# Fitting an antibody to a BON domain-containing protein

This site poses a problem of mixed chemistry. Its strands place leucine and isoleucine beside threonine hydroxyls, while the surrounding loops offer acidic groups, glycines and prolines. A binder has to cover the nonpolar surface while leaving the polar groups with either water or a hydrogen-bonding partner. The target is a bacterial BON domain-containing protein, possibly just one domain of it, and the binder is an antibody Fv.

Target sequence: MSETLASMEDHHEPQLYEIRLKGHLDARWANRFEGLTITLEENGDTLLTGPVVDQAALHGLLKKVRDLGLPLVSVSPVEPGPPTTPGTGQADASNVKS

Starting antibody: VH: QVQLQESGPGLVKPSETLSLTCTVSGFSVSSNLLHWVRQAPGKGLEWLGVIWSNGIAIYNTPFTSRLTISVDTSKNQFSLKLSSVTAADTAVYYCARLIVSNNPHWGQGTLVTVSS VL: EIVLTQSPDFQSVTPKEKVTITCRASQSVSLNLHWYQQKPDQSPKLLIKHAYLLQSGIPSRFSGSGSGTDFTLTINSLEAEDAATYYCQQDYGQPYTFGQGTKLEIK

Predicted starting complex, target first:
Amino acid sequence: MSETLASMEDHHEPQLYEIRLKGHLDARWANRFEGLTITLEENGDTLLTGPVVDQAALHGLLKKVRDLGLPLVSVSPVEPGPPTTPGTGQADASNVKS
Amino acid sequence: QVQLQESGPGLVKPSETLSLTCTVSGFSVSSNLLHWVRQAPGKGLEWLGVIWSNGIAIYNTPFTSRLTISVDTSKNQFSLKLSSVTAADTAVYYCARLIVSNNPHWGQGTLVTVSS
Amino acid sequence: EIVLTQSPDFQSVTPKEKVTITCRASQSVSLNLHWYQQKPDQSPKLLIKHAYLLQSGIPSRFSGSGSGTDFTLTINSLEAEDAATYYCQQDYGQPYTFGQGTKLEIK
Repeated sequence: MSETLASMEDHHEPQLYEIRLKGHLDARWANRFEGLTITLEENGDTLLTGPVVDQAALHGLLKKVRDLGLPLVSVSPVEPGPPTTPGTGQADASNVKS
Repeated sequence: QVQLQESGPGLVKPSETLSLTCTVSGFSVSSNLLHWVRQAPGKGLEWLGVIWSNGIAIYNTPFTSRLTISVDTSKNQFSLKLSSVTAADTAVYYCARLIVSNNPHWGQGTLVTVSS
Repeated sequence: EIVLTQSPDFQSVTPKEKVTITCRASQSVSLNLHWYQQKPDQSPKLLIKHAYLLQSGIPSRFSGSGSGTDFTLTINSLEAEDAATYYCQQDYGQPYTFGQGTKLEIK
């Protein structure tokens, strides 16, 4: 294996995503969403918050959401992103982390 | 204006049932995940369990046979009952909203002493 | 059960110094690691959620880092009011667990 490939793959943090559902989850679904922080909100929504390493992982998570039967309201990255985390990529205007 | 407040007897005899109520204002017990956490004197925090908005509770493993968490939506309260208590159950008991998208709030805590 | 082990258990620190507290999980908790502060006779207070997200109203001298199994809480330029016990907590999987705590004293 080349040092270049290993170096590129090990340097970034997963992106936190927020998935909003219409309706409250019940407790029997808690284990299906291990690795996510579950919030039930006053407006009747459920918020699932957690790291997503790539698009395949996001699609897998959305498939689990589809299986719930609750309407999907939104899928959004959490802002701010990890500002000093290795692997967030380089800043747009600079490769400097000072 | 969010407030959680624990209430109940501060002294419980061994082998009896410890019973606490958390009274909630500023949000609905039926619209949030609500937790019980305890802290033995001089010790760390121990998660006891959570109740979901549909009234189903999930308990920490050592407590599954002794602990009941329930909700009373008409009074905006949720409760803890711990049966067959011993001195090891002496602790400050907290009710809390731990979920990160809402600002987390903890009750003040109430000391329950298990003693003859 | 996911065990969280903090280090050190206790530290006596001079004001203005940098403090680092670590939390190690027995298995990966990804970013589901949160930090609390508890002062004597008070309820715990959330400082940082999801390893690095500083909570509103918490001074910027607090920061968090890490993912997976190794996490760090850093206090840059410690203030006297930071004397407290600090706990990490995971919500990756049930049961939720706390670390054993790190007590900081100010010299």

All structures and outcomes here come from computational prediction, with nothing measured in a laboratory. Residues are numbered sequentially along each chain, without an antibody numbering scheme. Each variant is built on, and compared with, the parent sequence, meaning the best design up to that point.

## 1. Heavy-chain N102->Y

Heavy-chain N102, in CDR-H3, only grazes target T39, L40 and E41. Compared with the parent sequence, does N102->Y improve predicted binding?

No, predicted binding is on a par, and the parent sequence stays. The tyrosine finds no lasting contact with the target, so its larger ring appears to add no useful surface.

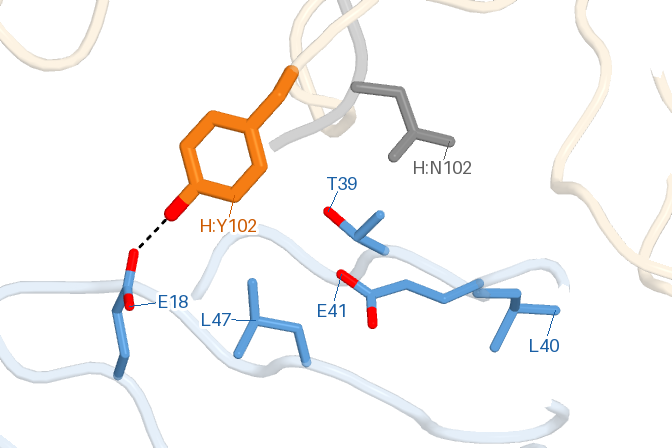
Heavy-chain N102->Y, with the old side chain in gray, the new one in orange, and target residues including T39, L40 and E41 in blue. Dashes in these pictures mark polar contacts in a single prediction; only those that persist from model to model count as bonds in the text.

## 2. Light-chain H50->L

Light-chain H50, in CDR-L2, rests against target L16 and T49 and hydrogen-bonds to target T37. Does H50->L weaken the modelled interaction?

Yes, the modelled interaction weakens greatly, and the substitution is dropped. The variant cannot be placed reliably on the target. Leucine is unable to hydrogen-bond through its side chain and lacks histidine's flat ring, and either loss could matter on these threonine-bearing strands.

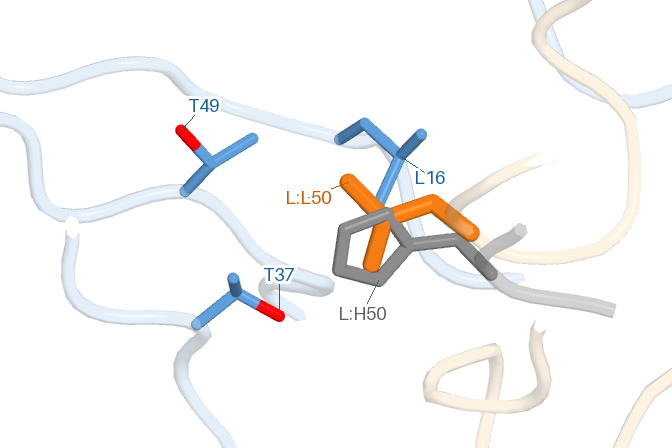
Light-chain H50->L beside target L16, T37 and T49.

## 3. Heavy-chain I56->V + light-chain H50->L

Heavy-chain I56, in CDR-H2, touches the target's helical A27, while light-chain H50 meets target L16, T37 and T49. Does I56->V + H50->L leave predicted binding unchanged?

No, predicted binding goes down sharply, and neither substitution is kept. No dependable binding arrangement emerges. Since H50->L causes a large loss alone, it is enough to explain this one, and the effect of trimming isoleucine to valine cannot be read.

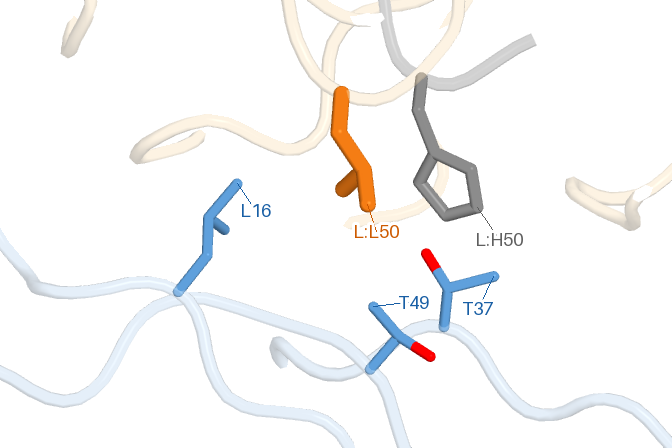
The light-chain H50->L substitution of this pair, with target L16, T37 and T49.

## 4. Heavy-chain F27->K + S31->H

In CDR-H1, heavy-chain F27 brushes target E42 and heavy-chain S31 sits against it. Would a colleague be justified in expecting F27->K + S31->H to bind more poorly than the parent sequence?

Yes, predicted binding is far poorer, and the pair is discarded. The new contacts are too uncertain to describe. Lysine near a glutamate looks attractive, but a phenylalanine here often supports the antibody loop itself. Losing that support, or crowding from the histidine, could be responsible.

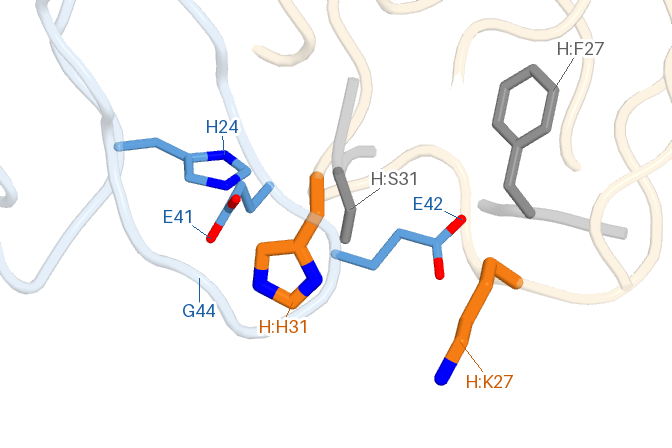
Heavy-chain F27->K + S31->H near target H24, E41, E42 and G44.

## 5. Heavy-chain W52->N + light-chain S30->Y

Heavy-chain W52, in CDR-H2, spreads across target L25, D26, A27, A30 and I38. Light-chain S30, in CDR-L1, touches target P51. Does W52->N + S30->Y outperform the parent sequence in predicted binding?

No, it is predicted to underperform by a wide margin and is set aside. The model settles on no trustworthy complex. Asparagine cannot cover the broad, largely nonpolar patch that tryptophan does, which makes it the likelier culprit, although the tyrosine may contribute.

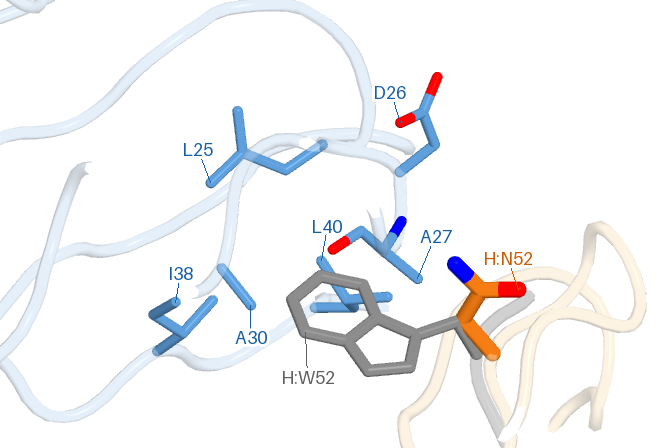
Heavy-chain W52->N, overlaid on the parent's pose, with target L25, D26, A27, A30, I38 and L40.

## 6. Heavy-chain L33->V + light-chain Y52->F

Heavy-chain L33, in CDR-H1, meets target I38 and L40. Light-chain Y52, in CDR-L2, lies along target L16, G81, P82 and P83. Which direction does predicted binding move with L33->V + Y52->F?

It moves downward in the prediction, so the parent sequence stands. There is no reliable structure to show why. Valine may be too short to reach the hydrophobic strand residues, or the tyrosine hydroxyl may matter, and this variant cannot separate the two.

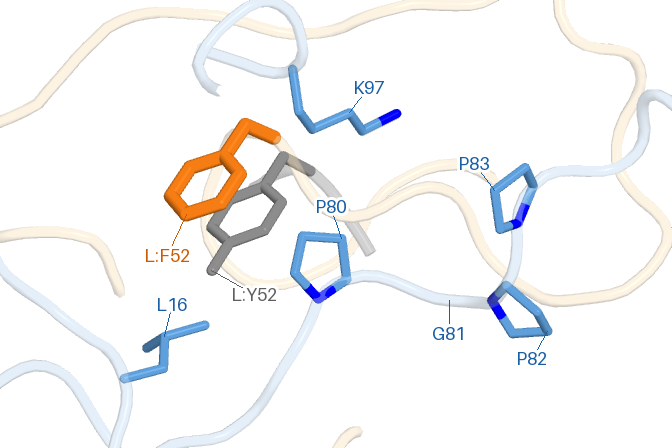
Light-chain Y52->F with target L16 and the loop from P80 to P83.

## 7. Light-chain N32->L

Light-chain N32, in CDR-L1, lies against target G35 and hydrogen-bonds to its backbone and to target T37. Does the N32->L version show better predicted binding than the parent sequence?

Yes, predicted binding improves, and this variant becomes the parent sequence. Leucine gives up the hydrogen bonds but nestles against target G35 and L36. Nonpolar cover seems to be worth more here, perhaps because an amide must shed water to form its bonds and target T37 has other polar partners nearby.

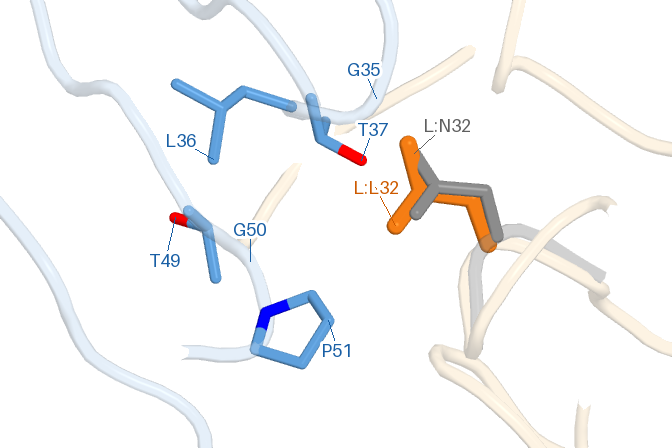
Light-chain N32->L beside target G35, L36 and T37.

## 8. Heavy-chain L33->M + S53->T

Heavy-chain L33 contacts target I38 and L40, and heavy-chain S53, in CDR-H2, hydrogen-bonds to target H24. Does L33->M + S53->T weaken the modelled interaction?

No, the modelled interaction tightens, and both substitutions are carried forward. Methionine keeps leucine's contacts, while threonine retains the hydrogen bond and adds packing against target H24 and L40. Elsewhere, heavy-chain W52 reaches target L40, heavy-chain N54 hydrogen-bonds to target D26, and heavy-chain I99 gains a backbone hydrogen bond to target T39. Light-chain L31 lets go of target P14. A closer fit around target L40 plausibly explains the gain, but neither substitution can take sole credit.

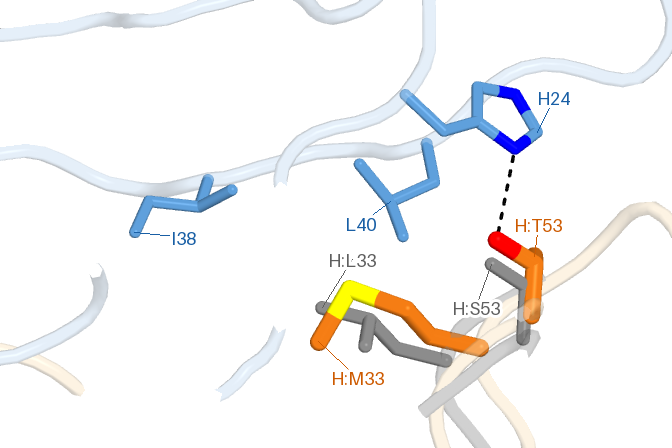
Heavy-chain L33->M + S53->T with target H24, I38 and L40.

## 9. Heavy-chain N54->H + V100->S

Heavy-chain N54, in CDR-H2, hydrogen-bonds to target D26, and heavy-chain V100, in CDR-H3, now leans on target T39. Does N54->H + V100->S leave predicted binding unchanged?

Yes, predicted binding is essentially unchanged, and the parent sequence is retained. Histidine settles against target H24 and D26, and the serine's backbone hydrogen-bonds to that of target L40. A hydrogen bond to target E41 passes from heavy-chain S101 to heavy-chain N102. These exchanges may roughly cancel.

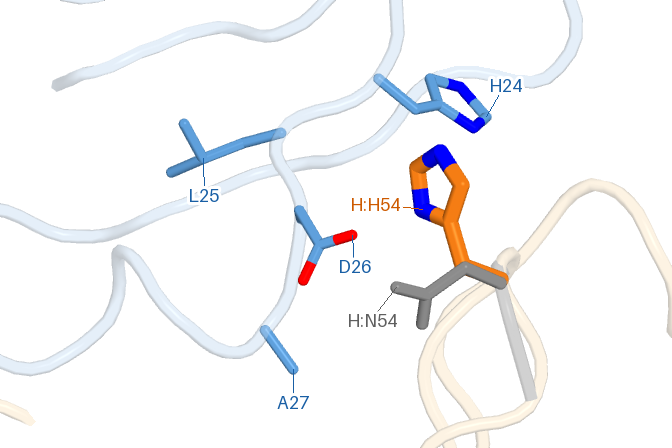
Heavy-chain N54->H beside target H24, L25, D26 and A27.

## 10. Heavy-chain N54->Y

Heavy-chain N54 still holds its hydrogen bond to target D26. Is it true that N54->Y is predicted to bind more poorly than the parent sequence?

Yes, predicted binding is much poorer, and tyrosine is rejected. The ring touches target H24, but the bond to D26 is gone. CDR-H3 also loosens: heavy-chain I99 loses its backbone bond to target T39, heavy-chain V100 its packing there, and heavy-chain S101 its bond to target E41. Histidine is tolerated in variant 9, so tyrosine's greater bulk may be what disturbs the fit.

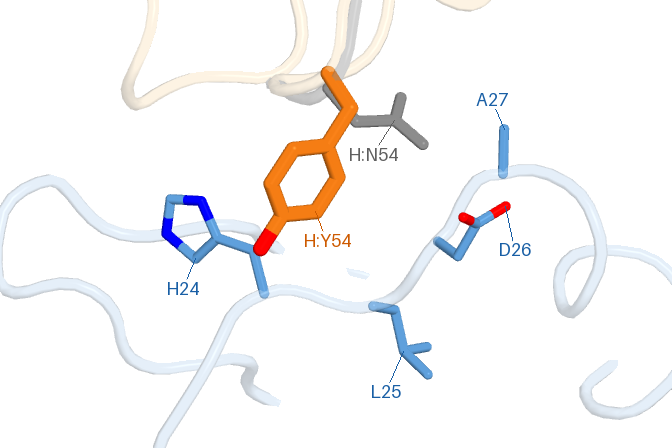
Heavy-chain N54->Y beside target H24, L25, D26 and A27.

## 11. Heavy-chain I58->K + light-chain Q94->G

Heavy-chain I58, in CDR-H2, has no persistent target contact, and light-chain Q94, in CDR-L3, only skims target A30. Does I58->K + Q94->G outperform the parent sequence in predicted binding?

No, the two are predicted to perform alike, and the pair is not adopted. Lysine reaches target A27 and hydrogen-bonds to its backbone, glycine makes no steady contact, and light-chain Y52 slips off target G81. The new bond may be worth little, or may be offset by the losses.

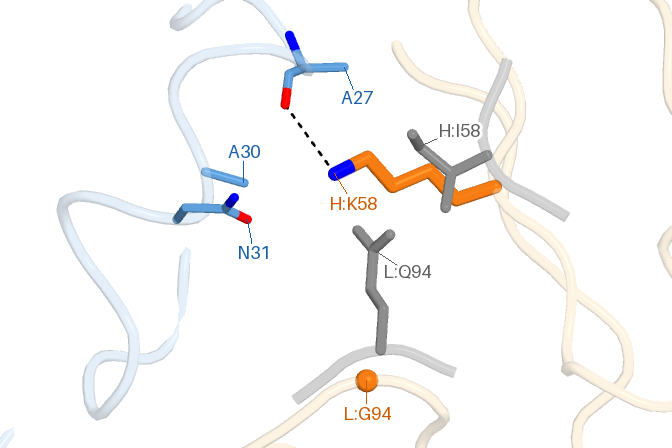
Heavy-chain I58->K + light-chain Q94->G near target A27, A30 and N31.

## 12. Light-chain D91->T

Light-chain D91, in CDR-L3, both presses against target T37 and hydrogen-bonds to it. Which way does predicted binding move with D91->T?

Predicted binding moves downward, and aspartate stays. Threonine keeps a hydrogen bond to target T37 but loses the packing, and light-chain Y52 loses target G81. A carboxylate probably offers this hydroxyl a stronger acceptor and better reach than a short, branched alcohol does.

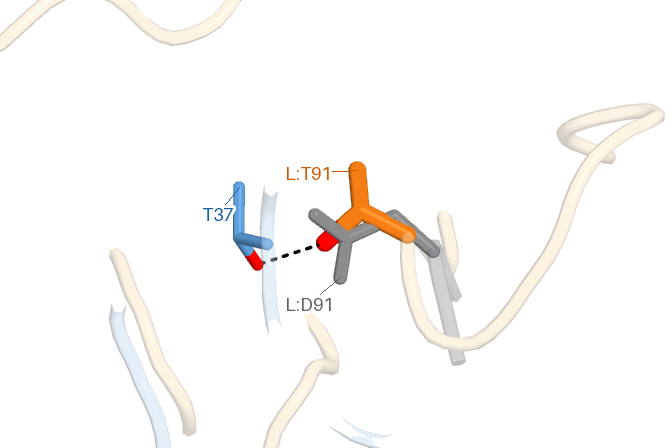
Light-chain D91->T with target T37.

## 13. Heavy-chain I99->L + light-chain S30->F

Heavy-chain I99, in CDR-H3, touches target T37 and makes a backbone hydrogen bond to target T39. Light-chain S30 now scarcely reaches target P51. Does I99->L + S30->F improve predicted binding over the parent sequence?

No, predicted binding declines steeply, and both are dropped. Leucine keeps the backbone bond but leaves target T37, while phenylalanine meets target P51. The antibody shifts, separating light-chain H50 from target T37 and light-chain Y52 from target L16. Altered branching or the new ring could cause this. Variant 5 also has an aromatic at light-chain position 30, but neither variant isolates it.

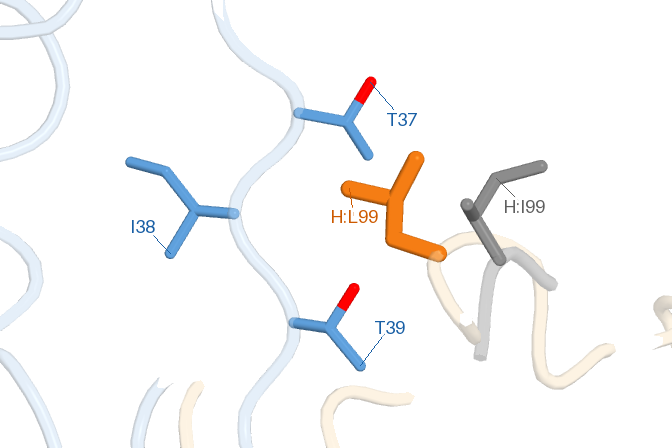
Heavy-chain I99->L along target T37, I38 and T39.

## 14. Heavy-chain N32->G

Heavy-chain N32, in CDR-H1, hydrogen-bonds to target E42. Does N32->G weaken the modelled interaction?

Yes, it weakens the modelled interaction, and asparagine is kept. Glycine makes only glancing contact with target H24 and L40, and the antibody changes position. Hydrogen bonds from heavy-chain S28 to target E42 and from heavy-chain N54 to target D26 disappear, as does the contact of light-chain Y52 with target G81. The amide likely anchors CDR-H1, whereas glycine lets it flex.

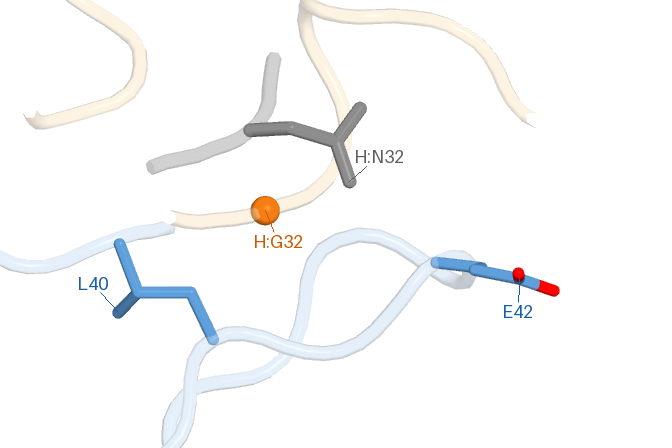
Heavy-chain N32->G with target L40 and E42.

## 15. Heavy-chain N54->D + I58->K

Heavy-chain N54 hydrogen-bonds to target D26, while heavy-chain I58 has no steady partner. Does N54->D + I58->K leave predicted binding unchanged?

No, predicted binding goes up, and the pair enters the parent sequence. Aspartate lies against target D26 and hydrogen-bonds to the backbone of target A27, a residue the lysine also touches. Heavy-chain V100 moves from target T39 to T37, and heavy-chain I99 loses its contacts with both.

The neighbouring aspartates should repel, so the contacts explain the gain only in part. The backbone bond may outweigh that cost, and lysine may temper the charge. I58->K brings no gain in variant 11, which points toward aspartate or the combination without settling it.

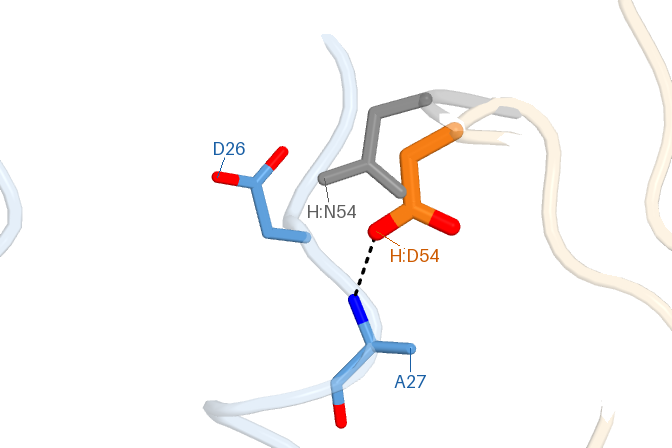
Heavy-chain N54->D beside target D26 and A27.

## 16. Heavy-chain I56->T

Heavy-chain I56 rests on target A27. If a colleague expects I56->T to bind more poorly than the parent sequence, does the prediction agree?

No, predicted binding is comparable, and the parent sequence remains. Threonine keeps the contact with target A27, suggesting that a smaller, more polar branched side chain is enough to cover this alanine.

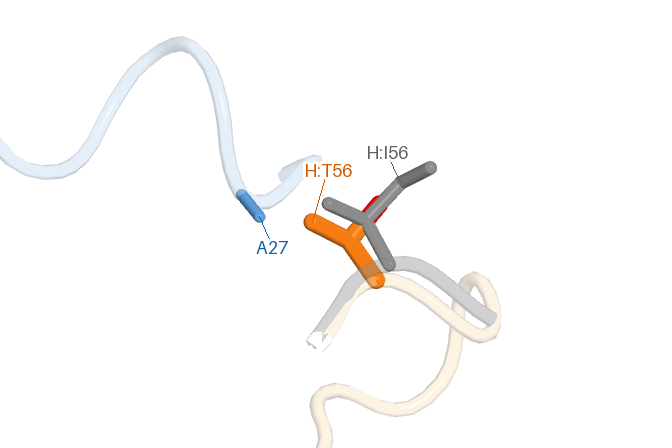
Heavy-chain I56->T with target A27.

## 17. Heavy-chain F27->K + light-chain L31->W

Heavy-chain F27 lightly touches target E42, and light-chain L31, in CDR-L1, fits against target L16 and P51. Does F27->K + L31->W outperform the parent sequence in predicted binding?

No, it is predicted to underperform severely and is discarded. Its placement on the target is unresolved. Tryptophan may overfill the leucine's space, while F27->K, shared with variant 4, again falls under suspicion without being tested alone.

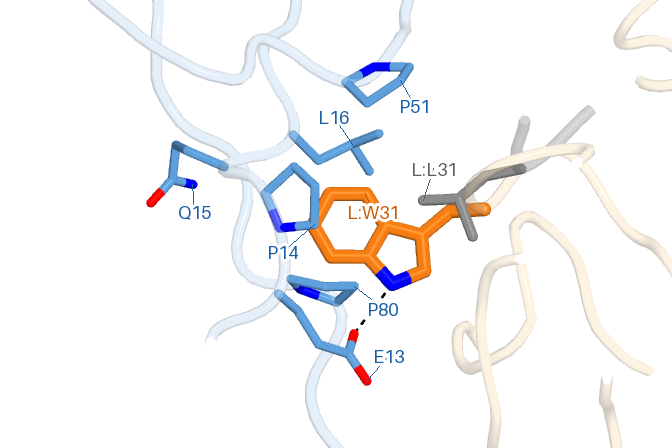
Light-chain L31->W near target P14, L16, P51 and P80.

## 18. Heavy-chain M33->L + light-chain L32->N

Heavy-chain M33 contacts target L40, and light-chain L32 covers target G35 and L36. Which direction does predicted binding move when M33->L + L32->N restores the starting residues?

Predicted binding moves far downward, so the parent sequence holds. Leucine still touches target L40. Asparagine keeps target G35 and regains the hydrogen bond to target T37, but loses target L36. This agrees with the preference for nonpolar cover inferred from variant 7, though removing methionine may add to the loss.

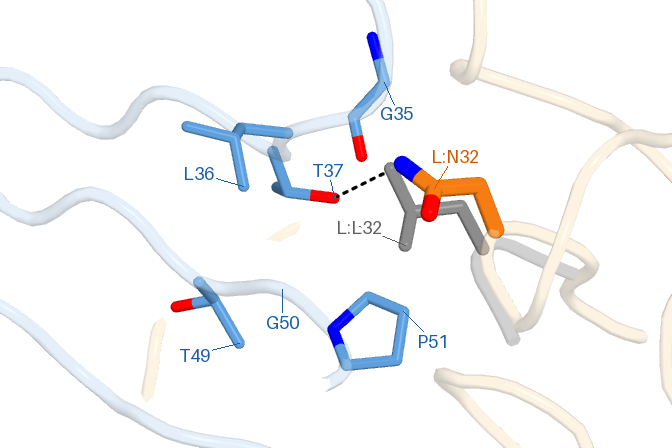
Light-chain L32->N beside target G35, L36 and T37.

## The resulting design

The best design is variant 15, which carries heavy-chain L33->M + S53->T + N54->D + I58->K and light-chain N32->L. It is predicted to bind far better than the starting antibody, and its interface is modelled with confidence.

Final sequence: VH: QVQLQESGPGLVKPSETLSLTCTVSGFSVSSNMLHWVRQAPGKGLEWLGVIWTDGIAKYNTPFTSRLTISVDTSKNQFSLKLSSVTAADTAVYYCARLIVSNNPHWGQGTLVTVSS VL: EIVLTQSPDFQSVTPKEKVTITCRASQSVSLLLHWYQQKPDQSPKLLIKHAYLLQSGIPSRFSGSGSGTDFTLTINSLEAEDAATYYCQQDYGQPYTFGQGTKLEIK

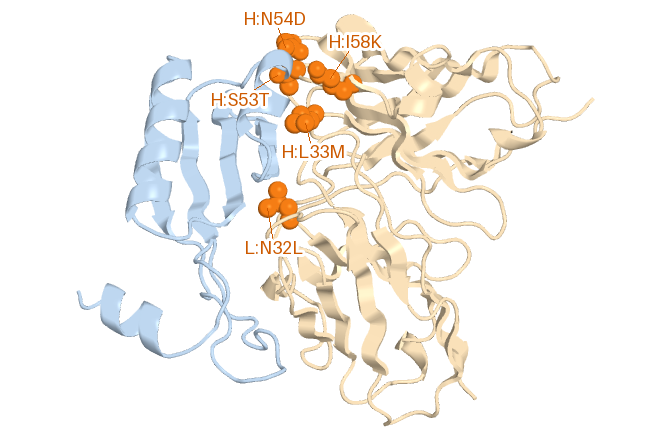
The whole final complex, with the target in pale blue, the binder in pale orange, and side chains that differ from the start as orange spheres.

## What this target wants from a binder

The predictions favor nonpolar cover around target I38 and L40. Heavy-chain W52 supplies a broad aromatic face, helped by the pairing of flexible heavy-chain M33 with heavy-chain T53, which also hydrogen-bonds to target H24. They likewise favor leucine over asparagine at light-chain position 32, against target G35 and L36. Light-chain L31, Y52 and L53 cover target L16 and the nearby proline-bearing loops.

Polar side chains are favored at specific anchors: light-chain H50 and D91 on target T37, and heavy-chain N32 on target E42. Near target D26 and A27, the preferred combination is a compact hydrogen-bond acceptor, heavy-chain D54, together with heavy-chain K58. Heavy-chain positions 56 and 102 appear more forgiving, accepting threonine and tyrosine respectively.

The predictions argue against stripping those polar anchors or placing tyrosine at heavy-chain position 54. With less certainty, because the evidence comes from paired substitutions, they also disfavor lysine at heavy-chain position 27, a small polar replacement for heavy-chain W52, and large aromatics at light-chain positions 30 and 31.